# A minibinder on the strands and loops of a prealbumin-like fold

A tyrosine stands on a β-strand of the target, a prealbumin-like fold domain-containing protein from Labilibaculum, offering a flat ring for packing and a hydroxyl for hydrogen bonding. A helical minibinder of 71 residues reaches it from two helices. All structures here are predictions, and changes in binding are computed from them rather than measured.

Target sequence: MKNYFLLIAFVLLLGSCTKTEHISNSPELEIFVTDANDNAIAEASISLYNNRDDWDERTNKIDSLLTDQNGYAIFKELNELQYFVFVEKDTLSNSYGVIGVKDSLQNDEIRSLHIQIQYIQ

Starting binder: DEKLIREAYKLAFKYFADDHQGLGGNPAKYDKEAYRRLLPLFRELAKRPKSDSVRERFERYIRRIESYLAQ

Predicted structure:
Amino acid sequence: MKNYFLLIAFVLLLGSCTKTEHISNSPELEIFVTDANDNAIAEASISLYNNRDDWDERTNKIDSLLTDQNGYAIFKELNELQYFVFVEKDTLSNSYGVIGVKDSLQNDEIRSLHIQIQYIQ
Amino acid sequence: DEKLIREAYKLAFKYFADDHQGLGGNPAKYDKEAYRRLLPLFRELAKRPKSDSVRERFERYIRRIESYLAQ
């Protein structure tokens, strides 16, 4: 009986180690694209940038996707950074309105953006 | 089914998305009572297994709402 306390402590430590998870998932960004009338826009091009100047100049694009038939797209395996998005389809784009997330993304987060695109003059 | 999914996205993103000009707010701060009314709709949508990815997406939305309401 002299070693039962040590065995119990060891098992509890093993259980505690399995509870301390350091695994975090990279940030994800889901985007729903509509026109000005809230109609979903399929096959809209979405491009990501890490700062406003790169967004303005369309330089150093991080990644890009097309929206599916329901106007949905999701970027995975992002970094804990602030992202700016450029969305376009035909003559429509998001040069006005929402152009990015308000702050840096965080691990274990899925951030949601609704982007309206419209004719740009 | 596609039409129903698009309408569900309109509702989900109305409450979940950043809502500010280019740099939006926290959608989790929105009306808890509206979230409570969304749960039955999203639960029904999660039962319609058109694809695993769509089902998992609405299941995630349900969990997100339930977590927010528990605060």
């Amino acid at each position: 009986m002299k070693n039962y306390f040590l065995l119990i402590a060891f098992v509890l430590l093993l259980g505690s180690c399995t509870k301390t998870e350091h695994i975090s998932n990279s940030p994800e960004l889901e985007i729903f694209v509509t026109d000005a009338n809230d109609n979903a826009i399929a096959e809209a091009s979405i491009s990501l940038y890490n700062n406003r100047d790169d967004w303005d100049e369309r330089t150093n694009k991080i990644d890009s996707l097309l929206t599916d038939q329901n106007g949905y797209a999701i970027f995975k395996e992002l970094n804990e950074l602030q992202y700016f998005v450029f969305v376009e389809k035909d003559t429509l784009s998001n040069s006005y309105g929402v152009i990015g997330v308000k702050d840096s993304l965080q691990n274990d987060e899925i951030r949601s953006l609704h982007i309206q695109i419209q004719y740009i003059q | 089914d596609e039409k129903l999914i698009r309408e569900a996205y309109k509702l989900a993103f109305k409450y979940f998305a950043d809502d500010h000009q280019g740099l939006g707010g926290n959608p989790a701060k929105y009306d808890k009572e509206a979230y409570r009314r969304l749960l039955p709709l999203f639960r029904e949508l999660a039962k319609r297994p058109k694809s695993d990815s769509v089902r998992e997406r609405f299941e995630r939305y349900i969990r997100r709402i339930e977590s927010y309401l528990a605060q």

That tyrosine is the target's Tyr72, which forms a strand surface with Glu30 and Phe32. The binder's first helix lays Tyr9 and Phe13 on this surface and meets the target's Asn70 with Arg6. Its third helix contributes Arg57, Arg60, Tyr61 and Arg64, while a loop carrying Asp18 reaches the target's Lys102 and Arg111. Each trial edits the current lead, the best design so far.

## The binder's loop and third helix

Trial 1 makes the edit His20→Asn, and predicted affinity decreases. The binder's His20 only grazes the target's Val98, and the smaller asparagine finds no lasting partner. The binder's Leu23 also leaves the target's Lys102. The loop may settle differently, but such light contacts offer no firm explanation.

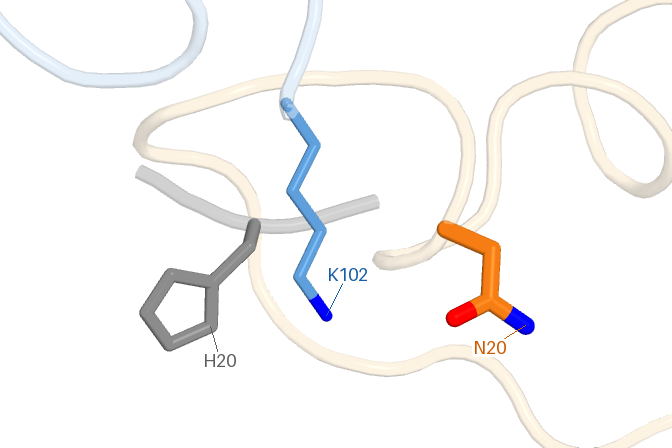
His20→Asn near the target's Lys102, with the old binder overlaid on the new pose, the old side chain gray, the new one orange and target residues blue. Throughout, dashed lines are the polar contacts of just the one model drawn; only those that persist from model to model count as bonds in the text.

In trial 2, Arg60→Gln + Tyr61→Phe + Arg64→Tyr is predicted to weaken binding greatly. In the current lead, Arg60 forms a salt bridge with the target's Glu30 and rests on Ile110, Tyr61 hydrogen-bonds to Glu30, and Arg64 to the target's Ser112. The variant has no reliable pose. Removing both a positive charge and a hydroxyl from around the carboxylate is a plausible cause, though the edits cannot be separated.

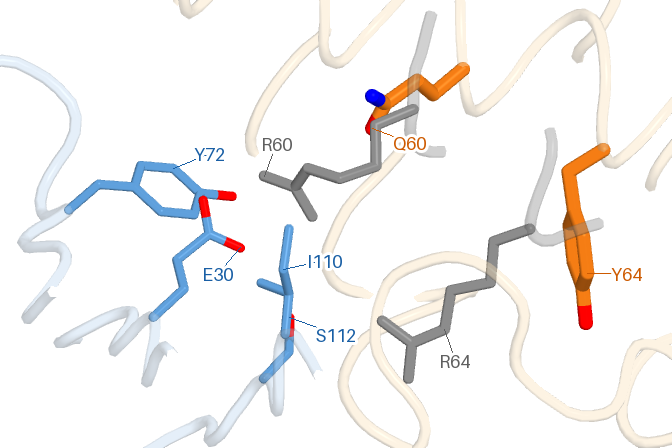
Arg60→Gln and Arg64→Tyr with the target's Glu30, Tyr72, Ile110 and Ser112.

With Ala17→Phe + Leu23→Asn + Tyr61→Phe in trial 3, the modelled interaction gets much weaker, and the binder again cannot be placed with confidence. Its Ala17 normally sits against the target's Leu113, where a large ring may not fit. The variant also replaces the leucine touching the target's Lys102 and removes the hydroxyl serving Glu30, so no single edit takes the blame.

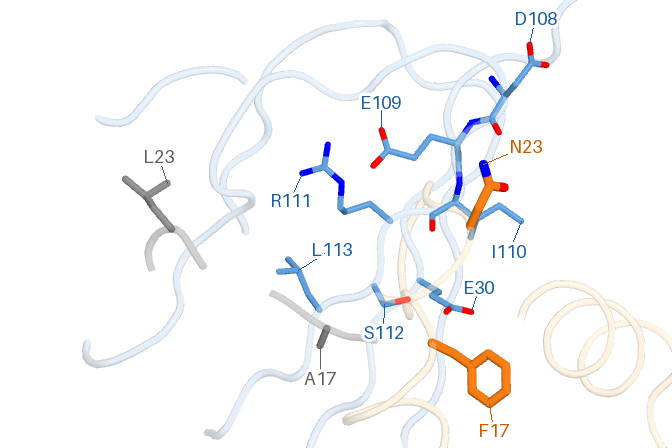
Leu23→Asn and Ala17→Phe, overlaid on the earlier design's pose, with target residues including Glu30, Arg111, Ser112 and Leu113.

Trial 4 introduces Leu23→Gly, and predicted affinity increases. Leucine lies against the target's Lys102, whereas glycine makes no persistent contact, so the contacts do not explain the gain. Glycine may let the loop adopt a more comfortable backbone shape. This variant becomes the current lead.

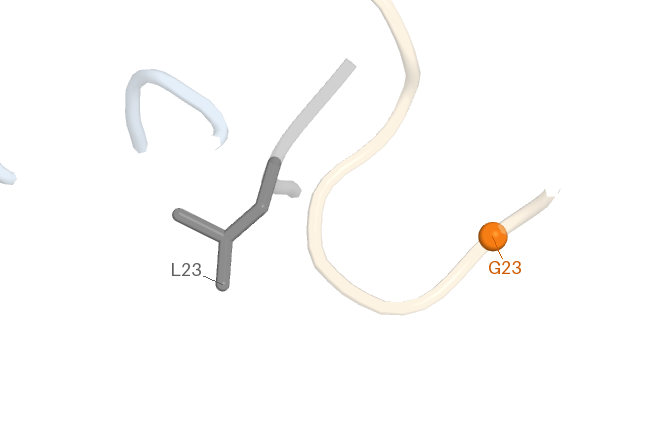
Leu23→Gly, with the old binder overlaid on the new pose and no target residue near enough to draw.

For Gln21→Leu, in trial 5, predicted binding is weaker. Leucine keeps glutamine's contact with the target's Phe84, adds Ile99, and forms a backbone hydrogen bond with Gly100. However, the binder's Asp18 now lies near the target's Glu109, and the binder's Glu2 stops packing on the target's Asn70. Repulsion between the carboxylates may outweigh the added nonpolar contact.

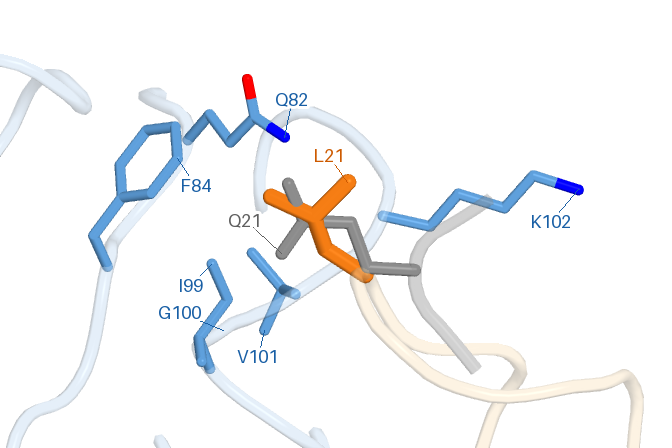
Gln21→Leu with target residues including Phe84, Ile99 and Gly100.

## Around the target's Asn70 and along the binder's loop

Trial 6 tests Arg6→Phe, and predicted affinity decreases sharply. The binder's arginine lies against the target's Ala40 and Asn70 and hydrogen-bonds to the latter. With phenylalanine, no dependable pose emerges. A rigid ring with no hydrogen-bond donor probably suits this polar spot poorly.

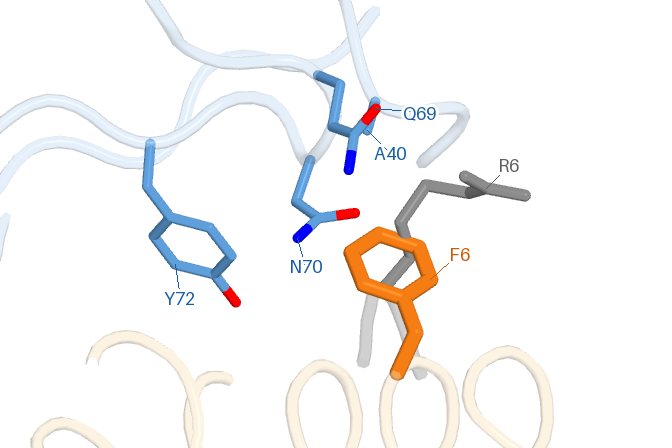
Arg6→Phe with the target's Ala40, Gln69, Asn70 and Tyr72.

The combination in trial 7, Arg6→Gln + Ala12→Tyr + His20→Asn, is predicted to strengthen binding. Gln6 preserves arginine's packing and its bond to the target's Asn70, and adds a hydrogen bond to the backbone of Gln69. Tyr12 brushes the target's Glu30 and Ser112, which alanine does not reach. Asn20 trades packing on the target's Val98 for fleeting contact along that loop, and the binder's Asp19 takes over at Val98. Hydrogen bonds from the binder's Glu2 to Asn70 and from its Arg64 to Ser112 disappear.

Glutamine's extra bond is an attractive explanation, but no variant isolates it. All three edits enter the current lead, including the asparagine that fares poorly alone in trial 1.

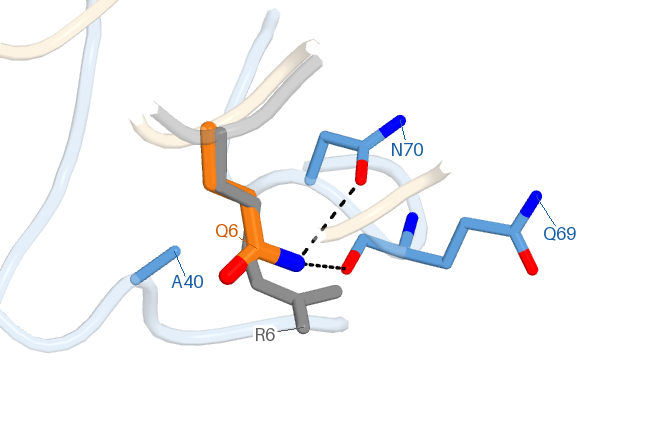
Arg6→Gln with the target's Ala40, Gln69 and Asn70.

After Gly25→Pro in trial 8, predicted affinity is essentially unchanged. Neither residue holds a contact with the target, and the binder's loop apparently tolerates proline's restricted backbone here. The current lead keeps glycine.

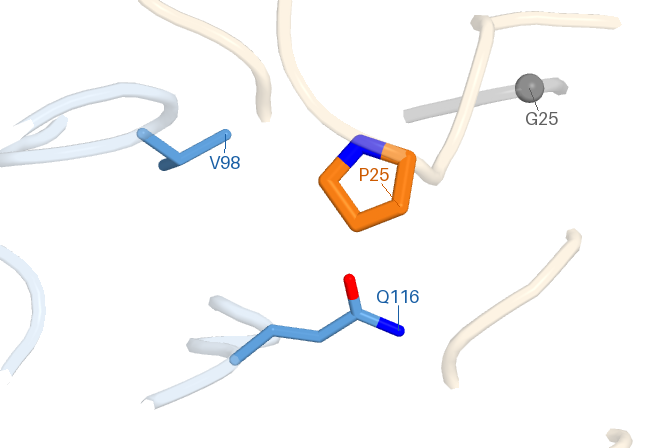
Gly25→Pro near the target's Val98 and Gln116, with the old binder overlaid on the new pose.

## The target's strand surface and its bordering loops

Trial 9 combines Gln6→Tyr + Tyr9→Trp + Asp18→Asn, and predicted binding is far weaker, with no trustworthy pose. The edits replace the amide that bonds to the target's Gln69 and Asn70, and enlarge the ring lying on Phe32, Asn70 and Tyr72. They also neutralize Asp18, which in the current lead forms salt bridges with the target's Lys102 and Arg111. Crowding, lost charge pairing or both could be responsible.

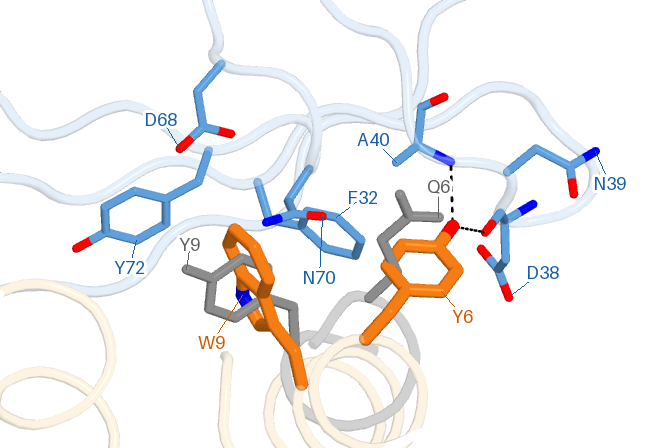
Gln6→Tyr and Tyr9→Trp with target residues including Phe32, Ala40, Asn70 and Tyr72.

Arg57→Leu, the edit in trial 10, is predicted to weaken binding substantially. The binder's arginine both packs against the target's Tyr72 and hydrogen-bonds to it, while leucine makes no stable contact. Length and a polar tip seem to be needed to engage this tyrosine fully from the third helix.

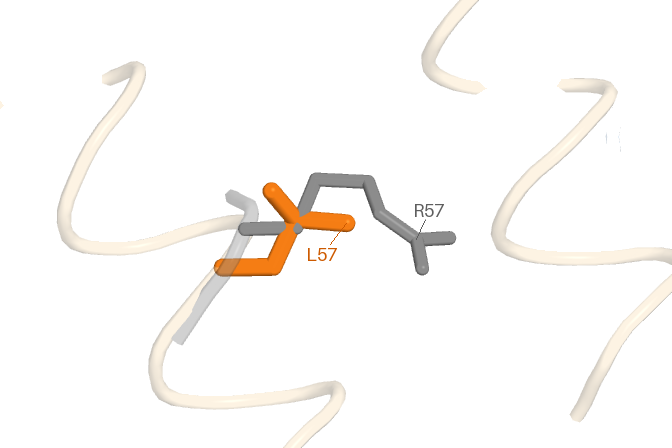
Arg57→Leu, with the old binder overlaid on the new pose and no target residue within drawing range.

In trial 11, Gln6→Met makes the modelled interaction much weaker. Methionine still covers the target's Ala40 and Asn70 and even reaches Phe32, but the hydrogen bonds to Gln69 and Asn70 are gone. The binder's Glu2 lets go of both residues too. New polar contacts elsewhere, including a salt bridge from the binder's Arg57 to the target's Asp68, do not compensate. Since methionine resembles glutamine in size, the amide's bonding appears to matter more than filling the space.

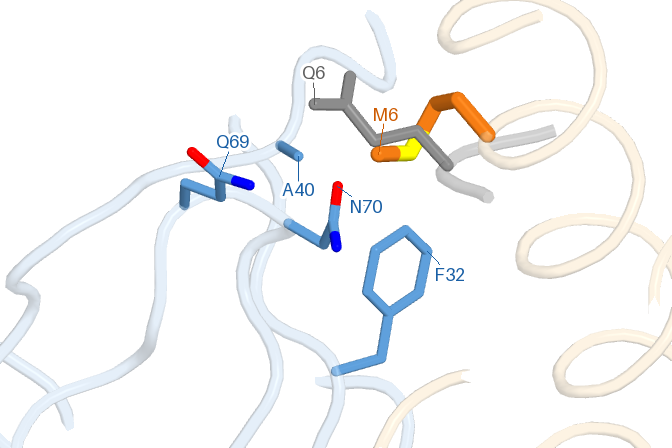
Gln6→Met with the target's Phe32, Ala40, Gln69 and Asn70.

Trial 12 brings Phe13→His + Phe16→Tyr + Gln21→Arg, and predicted affinity decreases steeply, leaving the pose uncertain. In the current lead, Phe13 spreads across the target's Glu30, Ile31, Phe32 and Tyr72 and the strand from Ser112 to His114. Phe16 merely skims the target's Ser112, and Gln21 bonds to the backbone of Gly97. A smaller, more polar ring at the central position 13 is the likeliest culprit, although it is not tested alone.

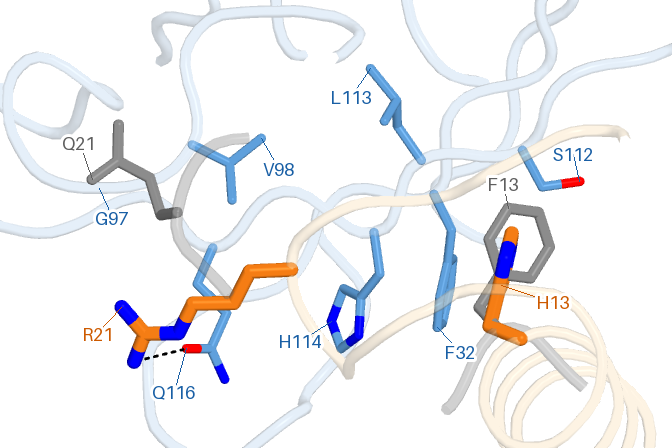
Phe13→His and Gln21→Arg with target residues including Phe32, Gly97, Ser112, Leu113 and His114.

With Gln6→Asp in trial 13, predicted binding is again much weaker. Aspartate hardly reaches the target's Phe32, Ala40 and Asn70 and makes none of glutamine's hydrogen bonds. The binder's Glu2 picks up a bond to Asn70, but its Arg57 loses the one to the target's Tyr72. Polarity alone seems insufficient at position 6, since aspartate is shorter and its carboxylate cannot donate a hydrogen bond.

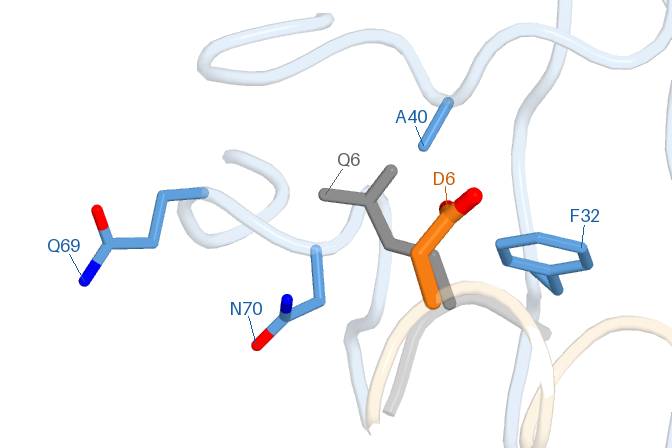
Gln6→Asp with the target's Phe32, Ala40, Gln69 and Asn70.

Under Tyr9→Asn + Ala17→Gly + Tyr61→Phe in trial 14, the modelled interaction gets weaker. Asn9 keeps contact with the target's Phe32 and bonds to the backbone of Asn70, but gives up Tyr72. Gly17 leaves the target's Leu113, and Phe61 moves from Glu30 to Tyr72. The binder's Gln6 and Asp18 lose their hydrogen bonds to Asn70 and the Lys102 backbone, respectively. Meanwhile its Tyr12 bonds to Glu30, perhaps softening the loss. A pose survives here, so Tyr61→Phe need not be what unsettles trials 2 and 3.

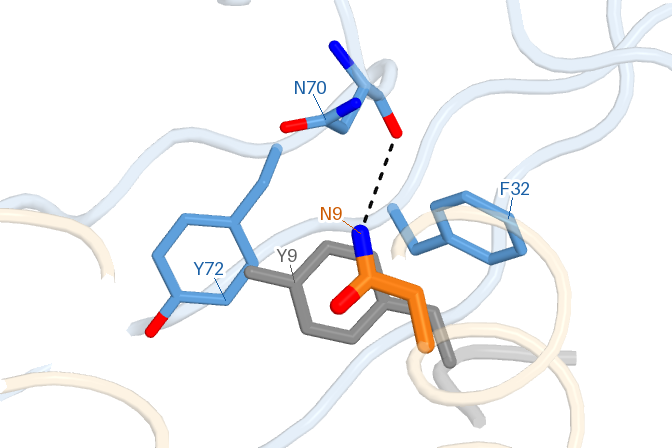
Tyr9→Asn with the target's Phe32, Asn70 and Tyr72.

Trial 15 makes the edit Ala17→Ile, and predicted binding stays about the same. Isoleucine rests on the target's Ser112 instead of Leu113. The binder's Asp18 loses its hold on the target's Lys102, while the binder's Lys14 gains a salt bridge with the target's Asp38. These changes may roughly cancel. Alanine stays in the current lead.

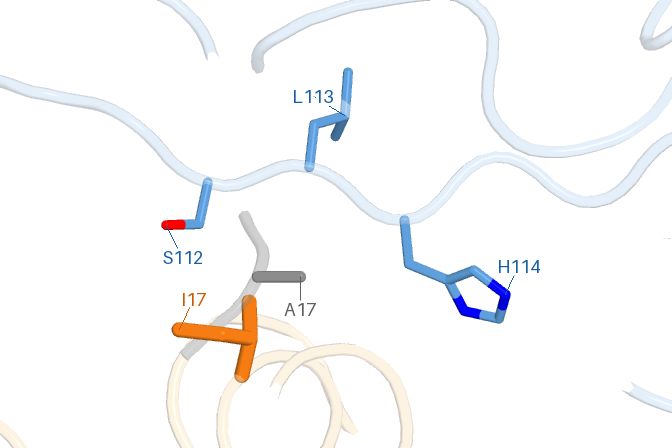
Ala17→Ile with the target's Ser112, Leu113 and His114.

Tyr9→Phe, in trial 16, is predicted to weaken binding severely. Phenylalanine keeps only the contact with the target's Asn70, leaving Phe32 and Tyr72. The binder's Glu2 and Ile5 also lose their packing on the Asn70 loop. Tyr9 shows no hydrogen bond to the target, so the size of the loss is not fully explained. Its hydroxyl may help seat the helix, and the milder loss with asparagine in trial 14 hints that a polar group is useful here.

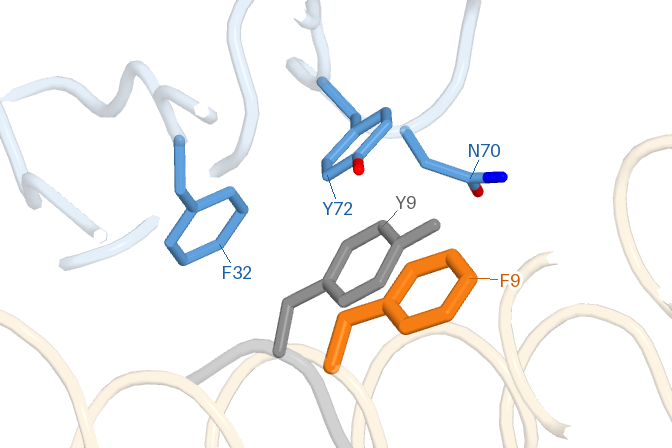
Tyr9→Phe with the target's Phe32, Asn70 and Tyr72.

In trial 17, Lys10→Arg + Arg60→His + Tyr61→Val causes a large decrease in predicted affinity. Arg10 retains lysine's packing on the target's Phe32 and Asp38 and adds a bond to the Asp38 backbone. His60 reduces the salt bridge with the target's Glu30 to a hydrogen bond, Val61 loses contact, and Arg57 no longer bonds to the target's Tyr72. The binder's Tyr12 and Arg64 engage Glu30 without rescuing the design. The third helix is the likelier source of the loss, suggesting that partners for Glu30 are not freely interchangeable.

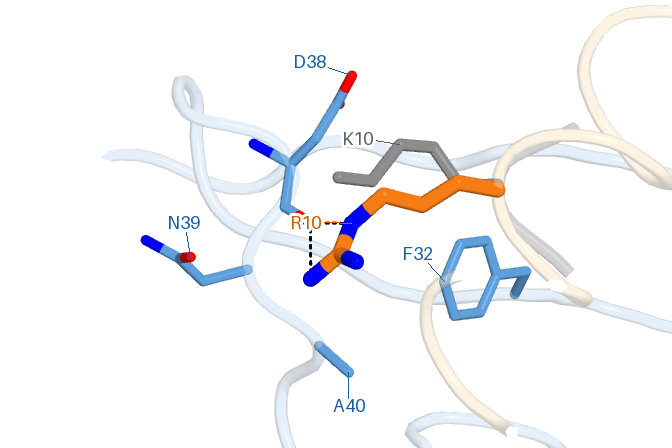
Lys10→Arg with the target's Phe32, Asp38, Asn39 and Ala40.

For Gln6→Phe + Arg57→Leu + Tyr61→Lys, in trial 18, predicted binding is far weaker. Phe6 shifts away from the target's Gln69 and Asn70 to lie on Phe32, Asn39 and Ala40. Leu57 touches the target's Tyr72 without hydrogen-bonding. Lys61 bonds to Tyr72 and forms a salt bridge with Glu30, while the binder's Arg60 switches from Glu30 to the target's Glu28. Phe6 and Leu57 each cause a large predicted loss alone, in trials 6 and 10, so lysine's own effect remains unknown.

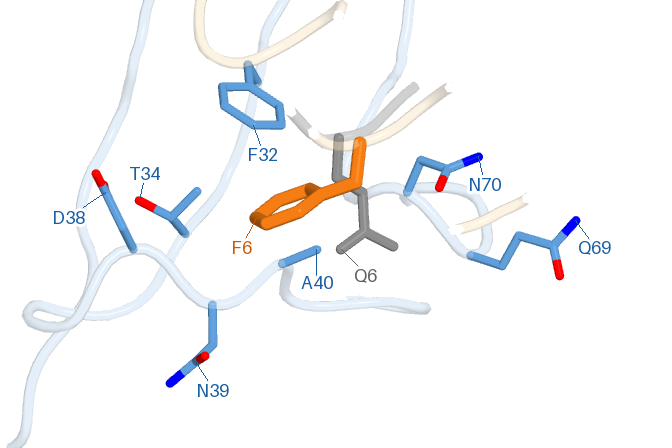
Gln6→Phe with target residues including Phe32, Asn39, Ala40, Gln69 and Asn70.

## The whole interface

The best design is the one from trial 7, carrying Arg6→Gln + Ala12→Tyr + His20→Asn + Leu23→Gly. Its predicted binding is much stronger than that of the starting binder, and its interface is modelled with confidence.

Final binder: DEKLIQEAYKLYFKYFADDNQGGGGNPAKYDKEAYRRLLPLFRELAKRPKSDSVRERFERYIRRIESYLAQ

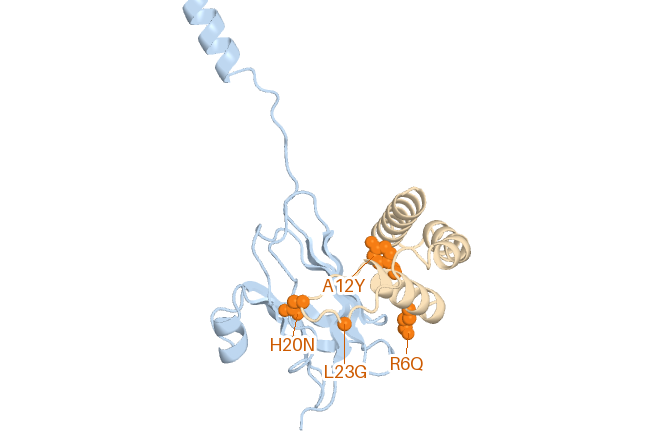
The final complex, with the target pale blue, the binder pale orange and side chains that differ from the start as orange spheres.

The predictions favor aromatic cover for the target's strands, secured by polar contacts on either side. The clearest evidence comes from single edits at binder positions 6, 9 and 57. Position 6 favors a long, flexible hydrogen-bond donor for the target's Gln69 and Asn70, with glutamine in the best design. Position 9 favors tyrosine against the target's Phe32, Asn70 and Tyr72, and position 57 favors arginine on Tyr72.

Combined edits support, less directly, keeping the binder's Phe13 at the centre, its Arg60 and Tyr61 on the target's Glu30, and its Asp18 beside the target's Lys102 and Arg111. In the binder's loop, glycine is preferred to leucine at 23, while 17 tolerates isoleucine and 25 proline. The predictions argue against nonpolar or short acidic side chains at 6, phenylalanine at 9, and leucine at 21 or 57. In these models, new contacts seldom repay the loss of the polar groups facing the target's Asn70 and Tyr72.